The target was an N-acetyltransferase family protein from Duncaniella, or possibly one domain of it: MLGYCYAHEWKERPAYRRTFENTVYLRHGLTSHGVGRRLMETLIDACRDVGCHALIACITTENEGSRRFHRALGFREVSHFSEVGYKLGRYLDVTDMELLLCQPE

The starting design was an 84-residue minibinder: QRRKRIMVFAFAFEDKNGKEYTILIRLEREGGRFRMRSVRSESEEIAEKVREVYQEFFEENDDDDDDDETLDEFFEAVFEALRQ

The predicted pose of the binder on its target:
């Protein structure tokens, strides 16, 4: 198994039905960069086909690998939230990244 | 308050010859249940295995509504079924 990704509706309110949140898991290793790009491009196309306009990746700010990975796909960092996550007894910052899907130009 | 929920899932693996396969699954939540709208792969054997996992987790006769924990368990089961 090399990796997986998925996306679901970002928020429940009707106004946000065309924005999905994506999650990515890739096996550590050199080939995972190429596989990850192809996998996410497949996901992005599938999301576009069901009417998704924007993808949001919510990433722990310290996860520089994931931030670089999403940036390489065209995501842009759009937010920083201090101490909004809590895991293993400590608070975590979150960075949101955004990709707009349906603008050809 | 019930809502439709679309979930798109993509999974990648290599066989023993180094050939890369992708599985694309689309689920929709309807009436408290997730419904698999499509599954695609380069291998029909793999697509069939995903359908078997889906039937076990979502189409079995269970009166309870599907929830987010059920969805997480489905993805873990897909991982395990394809871990070769």
């Amino acid at each position: 198994m090399l990796g997986y990704c998925y996306a679901h509706e970002w928020k429940e309110r009707p106004a946000y039905r065309r924005t999905f949140e994506n999650t990515v898991y890739l096996r550590h290793g050199l080939t995972s960069h190429g596989v990850g790009r192809r996998l996410m491009e497949t996901l992005i196309d599938a999301c576009r086909d069901v009417g998704c306009h924007a993808l949001i990746a919510c990433i722990t700010t310290e996860n520089e690998g994931s931030r670089r990975f999403h940036r390489a796909l065209g995501f842009r960092e759009v937010s920083h939230f201090s101490e909004v996550g809590y895991k293993l007894g400590r608070y975590l910052d979150v960075t949101d990244m955004e990709l707009l899907l349906c603008q050809p130009e | 308050q019930r809502r439709k929920r679309i979930m798109v899932f993509a999974f990648a693996f290599e066989d023993k010859n180094g050939k890369e396969y992708t599985i694309l699954i689309r689920l929709e939540r309807e009436g408290g249940r997730f419904r698999m709208r499509s599954v695609r792969s380069e291998s029909e054997e793999i697509a069939e295995k995903v359908r078997e996992v889906y039937q076990e987790f979502f189409e079995e006769n269970d009166d309870d509504d599907d929830d987010d924990e059920t969805l997480d368990e489905f993805f873990e089961a897909v991982f395990e079924a394809l871990r070769q």

At the site, the binder's first strand paired with the target strand running from Leu2 to Glu9, making backbone hydrogen bonds to Leu2, Gly3, Cys5 and Ala7. Side chains on one face of the binder's sheet met a target helix bearing Arg38, Leu39, Thr42, Leu43, Ala46, Cys47 and Val50. Those on the other face met the target's Tyr4, Tyr6 and His8. All structures and binding outcomes here were computed rather than measured.

## Round 1: positions 11 and 12

Phe11→Leu with Ala12→Phe brought a predicted loss in binding. Leu11 still touched the target's Tyr4, while Phe12 kept its backbone bonds and added contacts with the target's Leu2, Val35 and Arg38. More contact did not help: either losing the ring at 11 or crowding position 12 may have been costly.

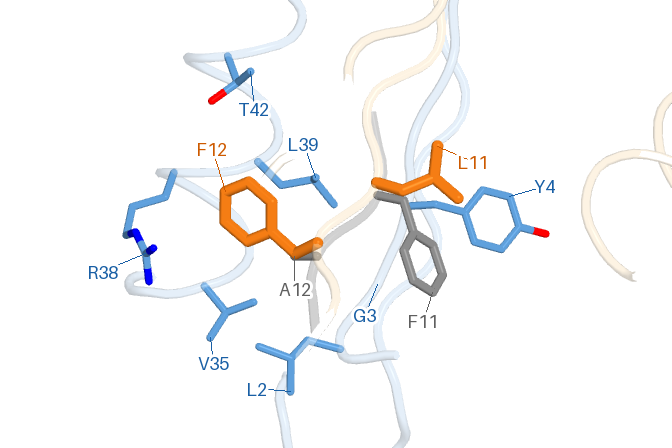
Phe11→Leu and Ala12→Phe near the target's Tyr4, Val35, Arg38 and Leu39, with old side chains gray, new ones orange and target residues blue. Each close-up shows one of several predicted models, with close polar atoms joined by dashes; the description keeps to bonds found in a majority of the models.

## Round 2: positions 3 and 26

Arg3→His with Arg26→Asn tended to leave modelled binding alone. Position 3 let go of the target's Glu12, and the shorter Asn26 only grazed the target's Val50, which the binder's Ile6 now contacted. Neither arginine appeared essential, and the starting design remained the current lead.

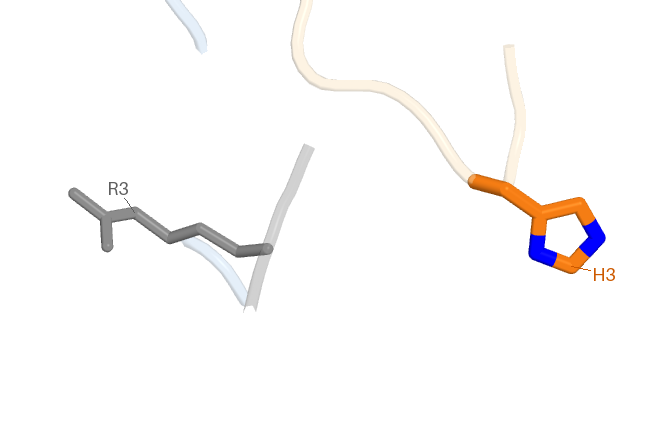
Arg3→His, with the old binder overlaid on the new pose and no target residue close enough to draw.

## Round 3: positions 11 and 20

Introduced together, Phe11→Ser and Glu20→Lys compromised predicted affinity. Ser11 gained a hydrogen bond to the backbone of the target's Gly3, but offered Tyr4 far less surface than a ring. Lys20 replaced a salt bridge to the target's Arg38 with a like charge. Either change could explain the decline.

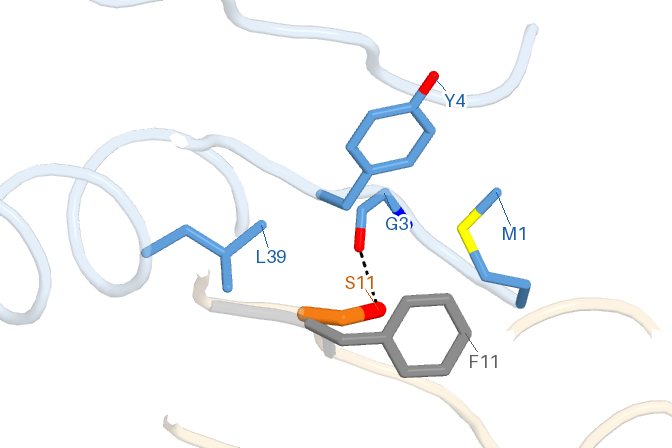
Phe11→Ser beside the target's Gly3 and Tyr4.

## Round 4: positions 3 and 4

What Arg3→Asn and Lys4→Tyr did to computed binding was leave it much as it was. Asn3 hydrogen-bonded through the backbone to the target's Glu12, and the new tyrosine lay against the target's His8 and Glu9. These added loop contacts earned the edits no place in the current lead.

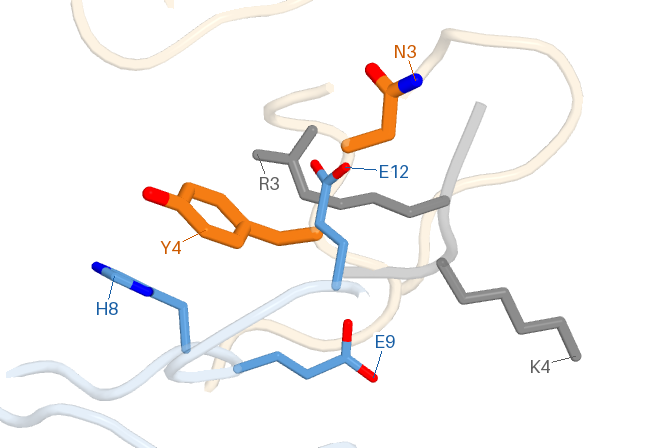
Arg3→Asn and Lys4→Tyr near the target's His8, Glu9 and Glu12, with the old binder overlaid.

## Round 5: positions 4 and 14

In predicted binding, Lys4→Glu with Glu14→Val was a step backward from the current lead. Position 4 still just brushed the target's Glu9, and position 14 still met the target's Leu2. The contacts explained little, although placing one acid near another may have been unfavorable.

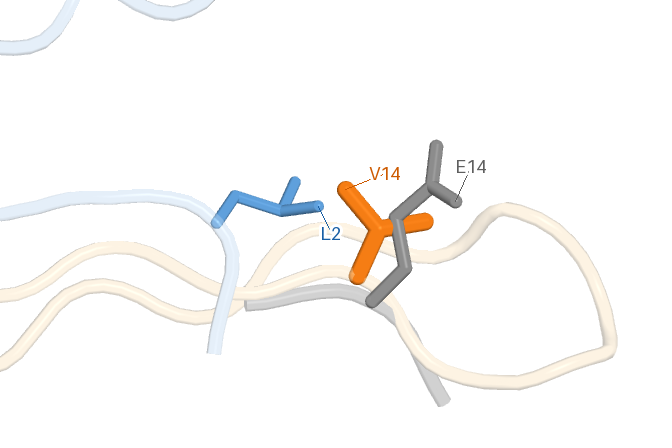
Glu14→Val beside the target's Leu2.

## Round 6: positions 22 and 24

Thr22→Ile with Leu24→Val made no real difference to predicted binding. On the binder's second strand, Ile22 reached the target's Arg38, Leu39 and Thr42, while the smaller Val24 kept Thr42 but lost Ala46. Packing gained at one spot may have offset packing lost at the other.

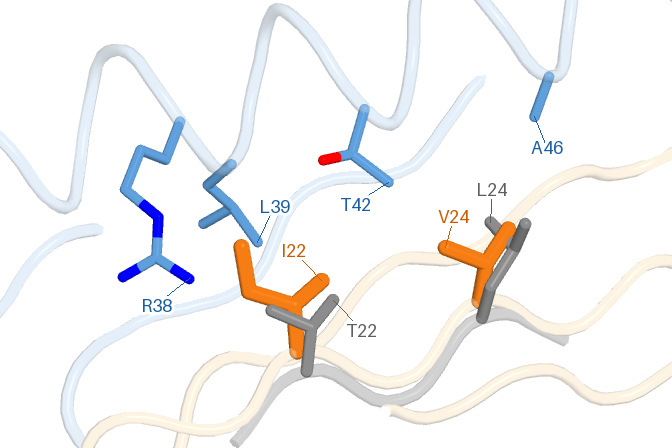
Thr22→Ile and Leu24→Val facing the target's Arg38, Leu39, Thr42 and Ala46.

## Round 7: positions 5 and 79

Arg5→Asn with Phe79→Arg left expected binding about level. Position 5 had made only glancing contacts. Arg79, on the binder's second helix, kept the target's Tyr4 but lost Met1, suggesting that this position did not require an aromatic ring.

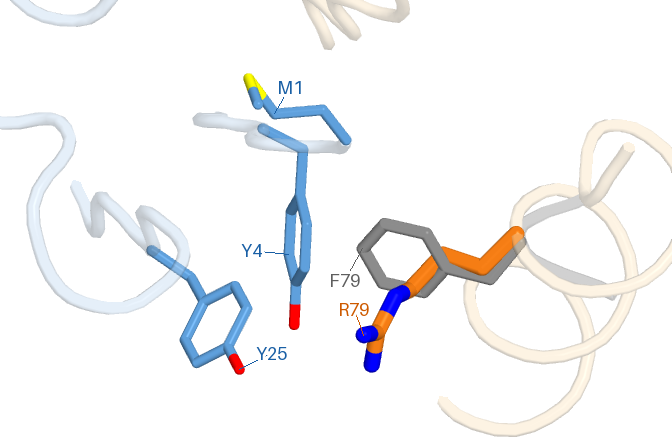
Phe79→Arg near the target's Met1, Tyr4 and Tyr25.

## Round 8: positions 8 and 79

Val8→Arg and Phe79→Tyr gave a severely compromised predicted affinity. Arg8 kept its backbone pairing but left the target's Leu43 and Cys47 for Ala46 and Val50, while Tyr79 lost the target's Tyr4. A long, charged side chain in a hydrophobic patch was the likelier culprit, though it was not tested alone.

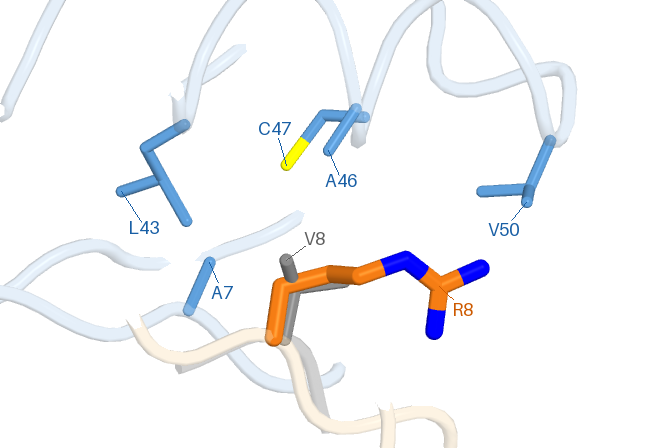
Val8→Arg among the target's Leu43, Ala46, Cys47 and Val50.

## Round 9: positions 8 and 10

Val8→Ile and Ala10→Val strengthened modelled binding. Ile8 held the target's Leu43 and Cys47 and added Ala46 and Val50. Ala10 had contributed only backbone pairing, whereas Val10 also nestled against the target's Cys5, Leu39, Thr42 and Leu43. Both new residues are beta-branched, which suits a strand, and they probably filled spare room against the helix. The pair entered the current lead.

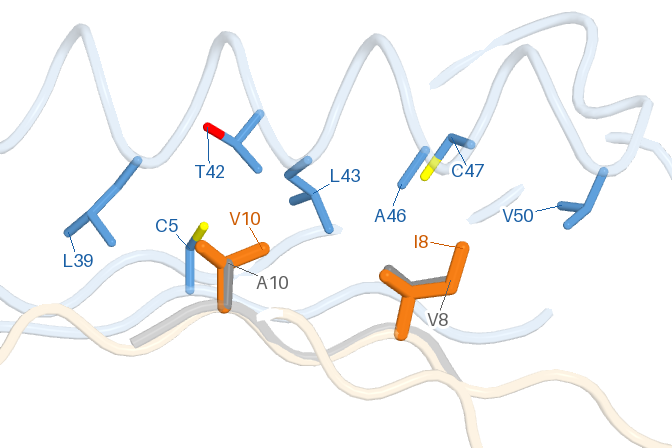
Val8→Ile and Ala10→Val against the target's Cys5, Leu39, Thr42, Leu43 and Cys47.

## Round 10: positions 10 and 11

For predicted binding, Val10→Phe with Phe11→Met was a large step backward. Phe10 lost the target's Leu43, and the binder's Ala12 lost Leu39, as though the ring were too bulky to seat properly. Met11 touched the target's Met1 and Tyr4, but removing the aromatic ring there may also have hurt.

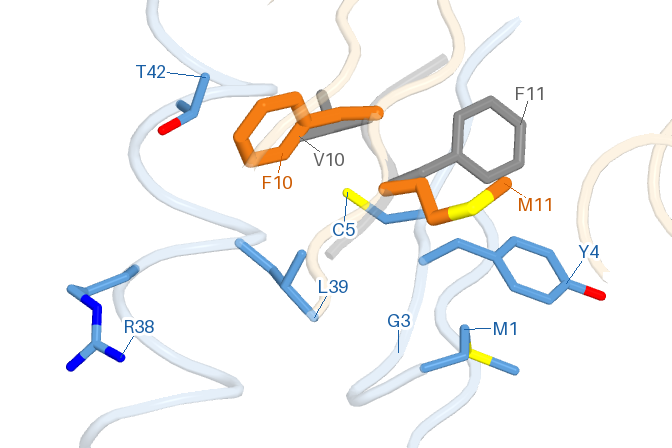
Val10→Phe and Phe11→Met near the target's Tyr4, Cys5, Leu39 and Thr42.

## Round 11: positions 9 and 68

Phe9→Tyr with Asp68→Pro produced a gain in predicted binding, and both edits were carried forward. Tyr9 lay against the target's Tyr6 as phenylalanine had, Pro68 made no lasting target contact, and the binder's Ile8 lost Val50. The contacts did not account for the gain.

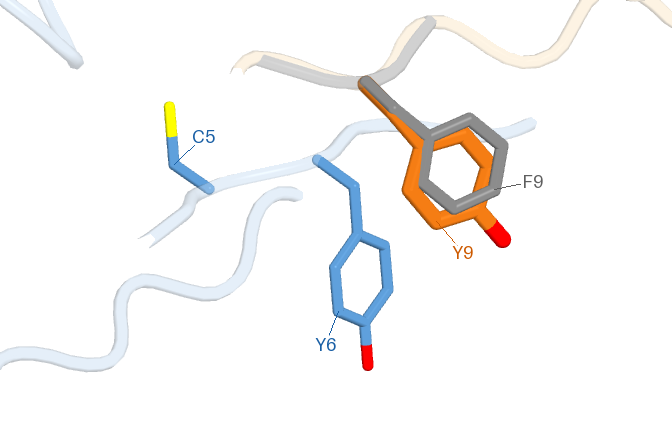
Phe9→Tyr beside the target's Cys5 and Tyr6.

## Round 12: positions 6 and 75

Ile6→Pro with Phe75→Met tended to worsen computed binding. Pro6 kept the target's Phe20 but lost Val50, and position 75 stayed off the target. Proline lacks a backbone amide hydrogen and fits strands poorly, so it may have disturbed the start of the pairing.

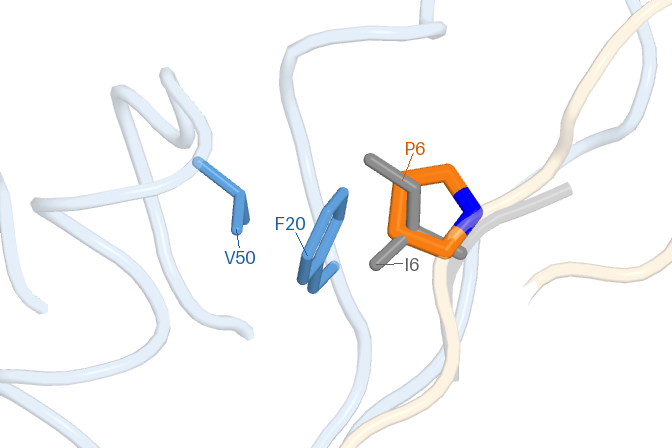
Ile6→Pro near the target's Phe20 and Val50.

## Round 13: positions 9 and 13

With Tyr9→Asp and Phe13→Tyr, expected affinity fell. Asp9 still touched the target's Tyr6, but a small acid is probably a poor substitute for ring-to-ring packing. Tyr13 also lost the faint contacts that phenylalanine had made with the target's Met1 and Leu2.

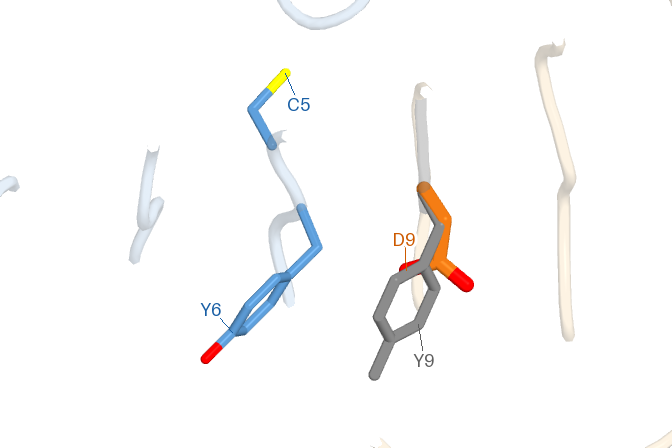
Tyr9→Asp beside the target's Cys5 and Tyr6.

## Round 14: positions 6 and 20

Ile6→Leu and Glu20→Phe left modelled binding essentially as it was, and were not kept. Leu6 preserved contact with the target's Phe20 and Val50. The binder's new phenylalanine traded the salt bridge for packing against the target's Val35 and Arg38, while the binder's Glu42 paired with Arg38 instead, perhaps compensating.

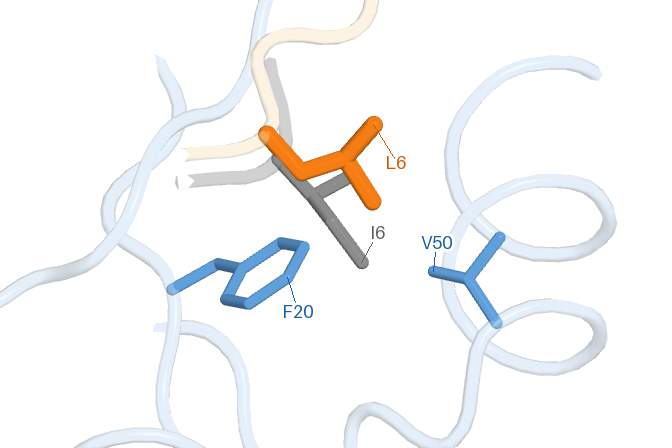
Ile6→Leu near the target's Phe20 and Val50.

## Round 15: positions 10 and 11

In terms of predicted binding, Val10→Leu with Phe11→Ala fell far behind the current lead. Like phenylalanine before it, Leu10 lost the target's Leu43, suggesting a space that suited valine's compact shape. Ala11 offered the target's Tyr4 only a methyl group. Again, the two effects could not be separated.

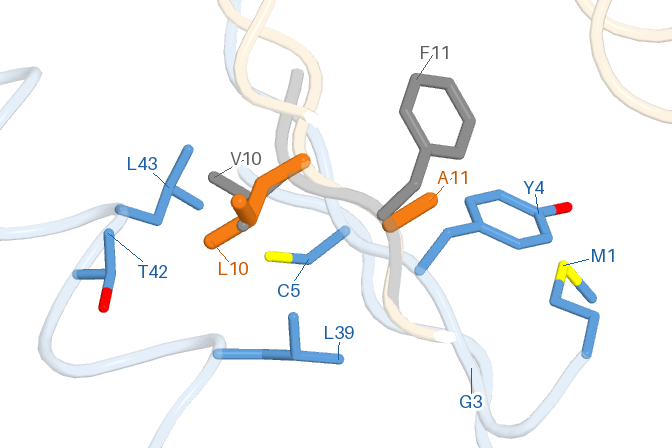
Val10→Leu and Phe11→Ala near the target's Tyr4, Cys5, Leu39, Thr42 and Leu43.

## Round 16: positions 5 and 20

Arg5→His with Glu20→Gln brought no clear change in predicted binding, so the current lead stood. His5 gave up salt bridges to the target's Glu9 and Glu12, and Gln20 replaced the one to the target's Arg38 with a hydrogen bond. These charge pairs seemed dispensable.

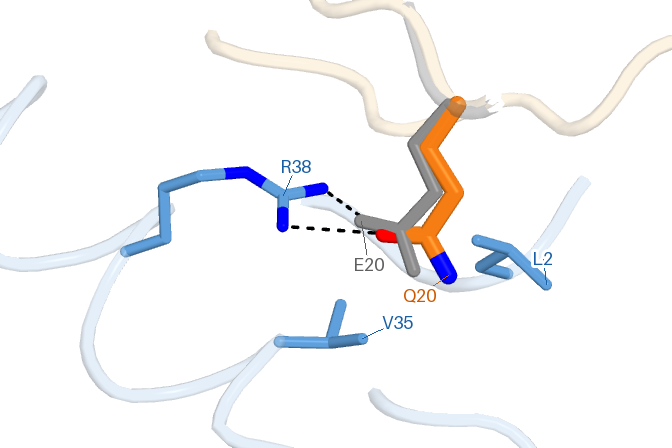
Glu20→Gln near the target's Leu2, Val35 and Arg38.

## Round 17: positions 4 and 72

Lys4→Pro with Asp72→His improved computed binding, and both joined the current lead. Pro4 rested on the target's His8, while His72 made no stable target contact. The binder's Gln1 settled against the target's Glu9, Lys11 and Glu12. The binder's Arg3 left the like-charged target Arg17, although Arg5 lost its salt bridge to Glu12. Proline may have steered the loop into a better position, but its effect was not isolated.

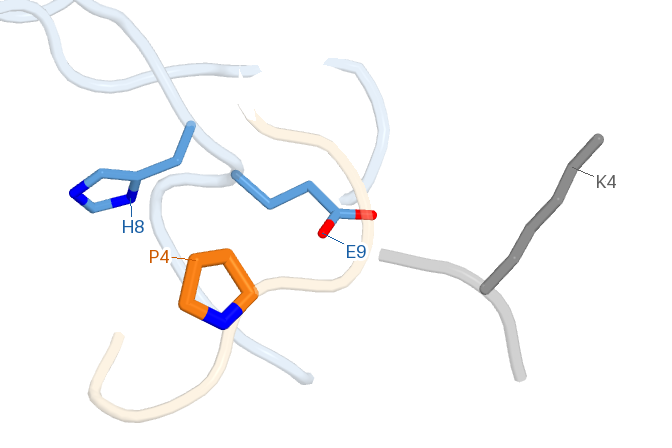
Lys4→Pro beside the target's His8 and Glu9, with the old binder overlaid.

## Round 18: positions 65 and 71

Introduced together, Asp65→Pro and Leu71→Ile lowered predicted affinity. Pro65 stayed clear of the target, and Ile71 gained contact with the target's Tyr6. However, the binder's Gln1 lost its three contacts and Arg3 returned to the target's Arg17. This reversal of the loop arrangement may explain the loss, despite Arg5 regaining its salt bridge.

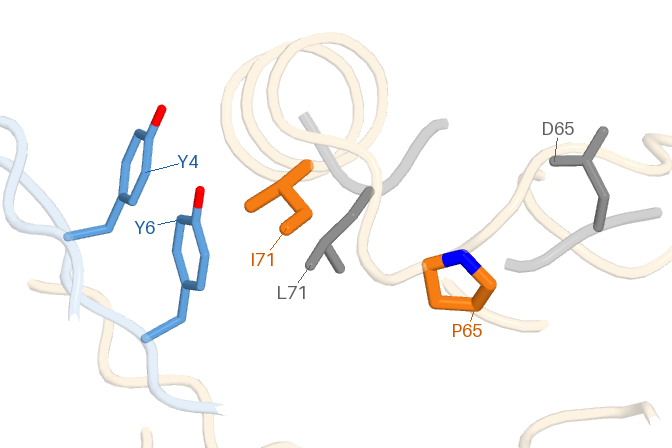
Asp65→Pro and Leu71→Ile with the target's Tyr4 and Tyr6, and the old binder overlaid.

## What the predictions favor

The best design came from round 17 and carried Lys4→Pro, Val8→Ile, Phe9→Tyr, Ala10→Val, Asp68→Pro and Asp72→His. Its interface was modelled with confidence, and its predicted binding was far better than the starting design's.

Its sequence was: QRRPRIMIYVFAFEDKNGKEYTILIRLEREGGRFRMRSVRSESEEIAEKVREVYQEFFEENDDDDDDPETLHEFFEAVFEALRQ

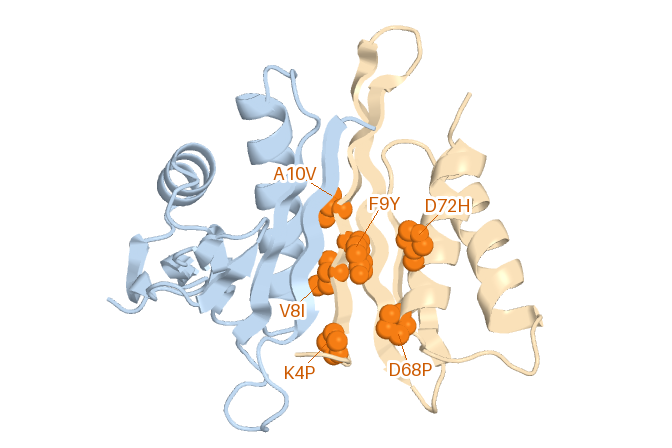
The whole final complex, with the target pale blue, the binder pale orange and side chains that differ from the start shown as orange spheres.

The predictions favored a binder strand paired with the target's edge through positions 8, 10 and 12. Toward the target's helix, they preferred modest hydrophobic side chains: isoleucine at 8, valine at 10 and alanine at 12, with isoleucine or leucine at 6. On the other face, they favored aromatic rings at 9 and 11, against the target's Tyr6 and Tyr4. Every design that replaced Phe11 fared worse, though always with a second edit. Proline at 4 accompanied a favorable loop arrangement, while binder positions 3, 5, 26 and 79 were more forgiving, and position 20 accepted an acidic or neutral residue.

With the caveat that all edits came in pairs, the predictions argued against charge at binder positions 8 and 9, anything bulkier than valine at 10, a large ring at 12 and proline at 6. They also cautioned against like charges facing the target's Arg38, Arg17 or Glu9.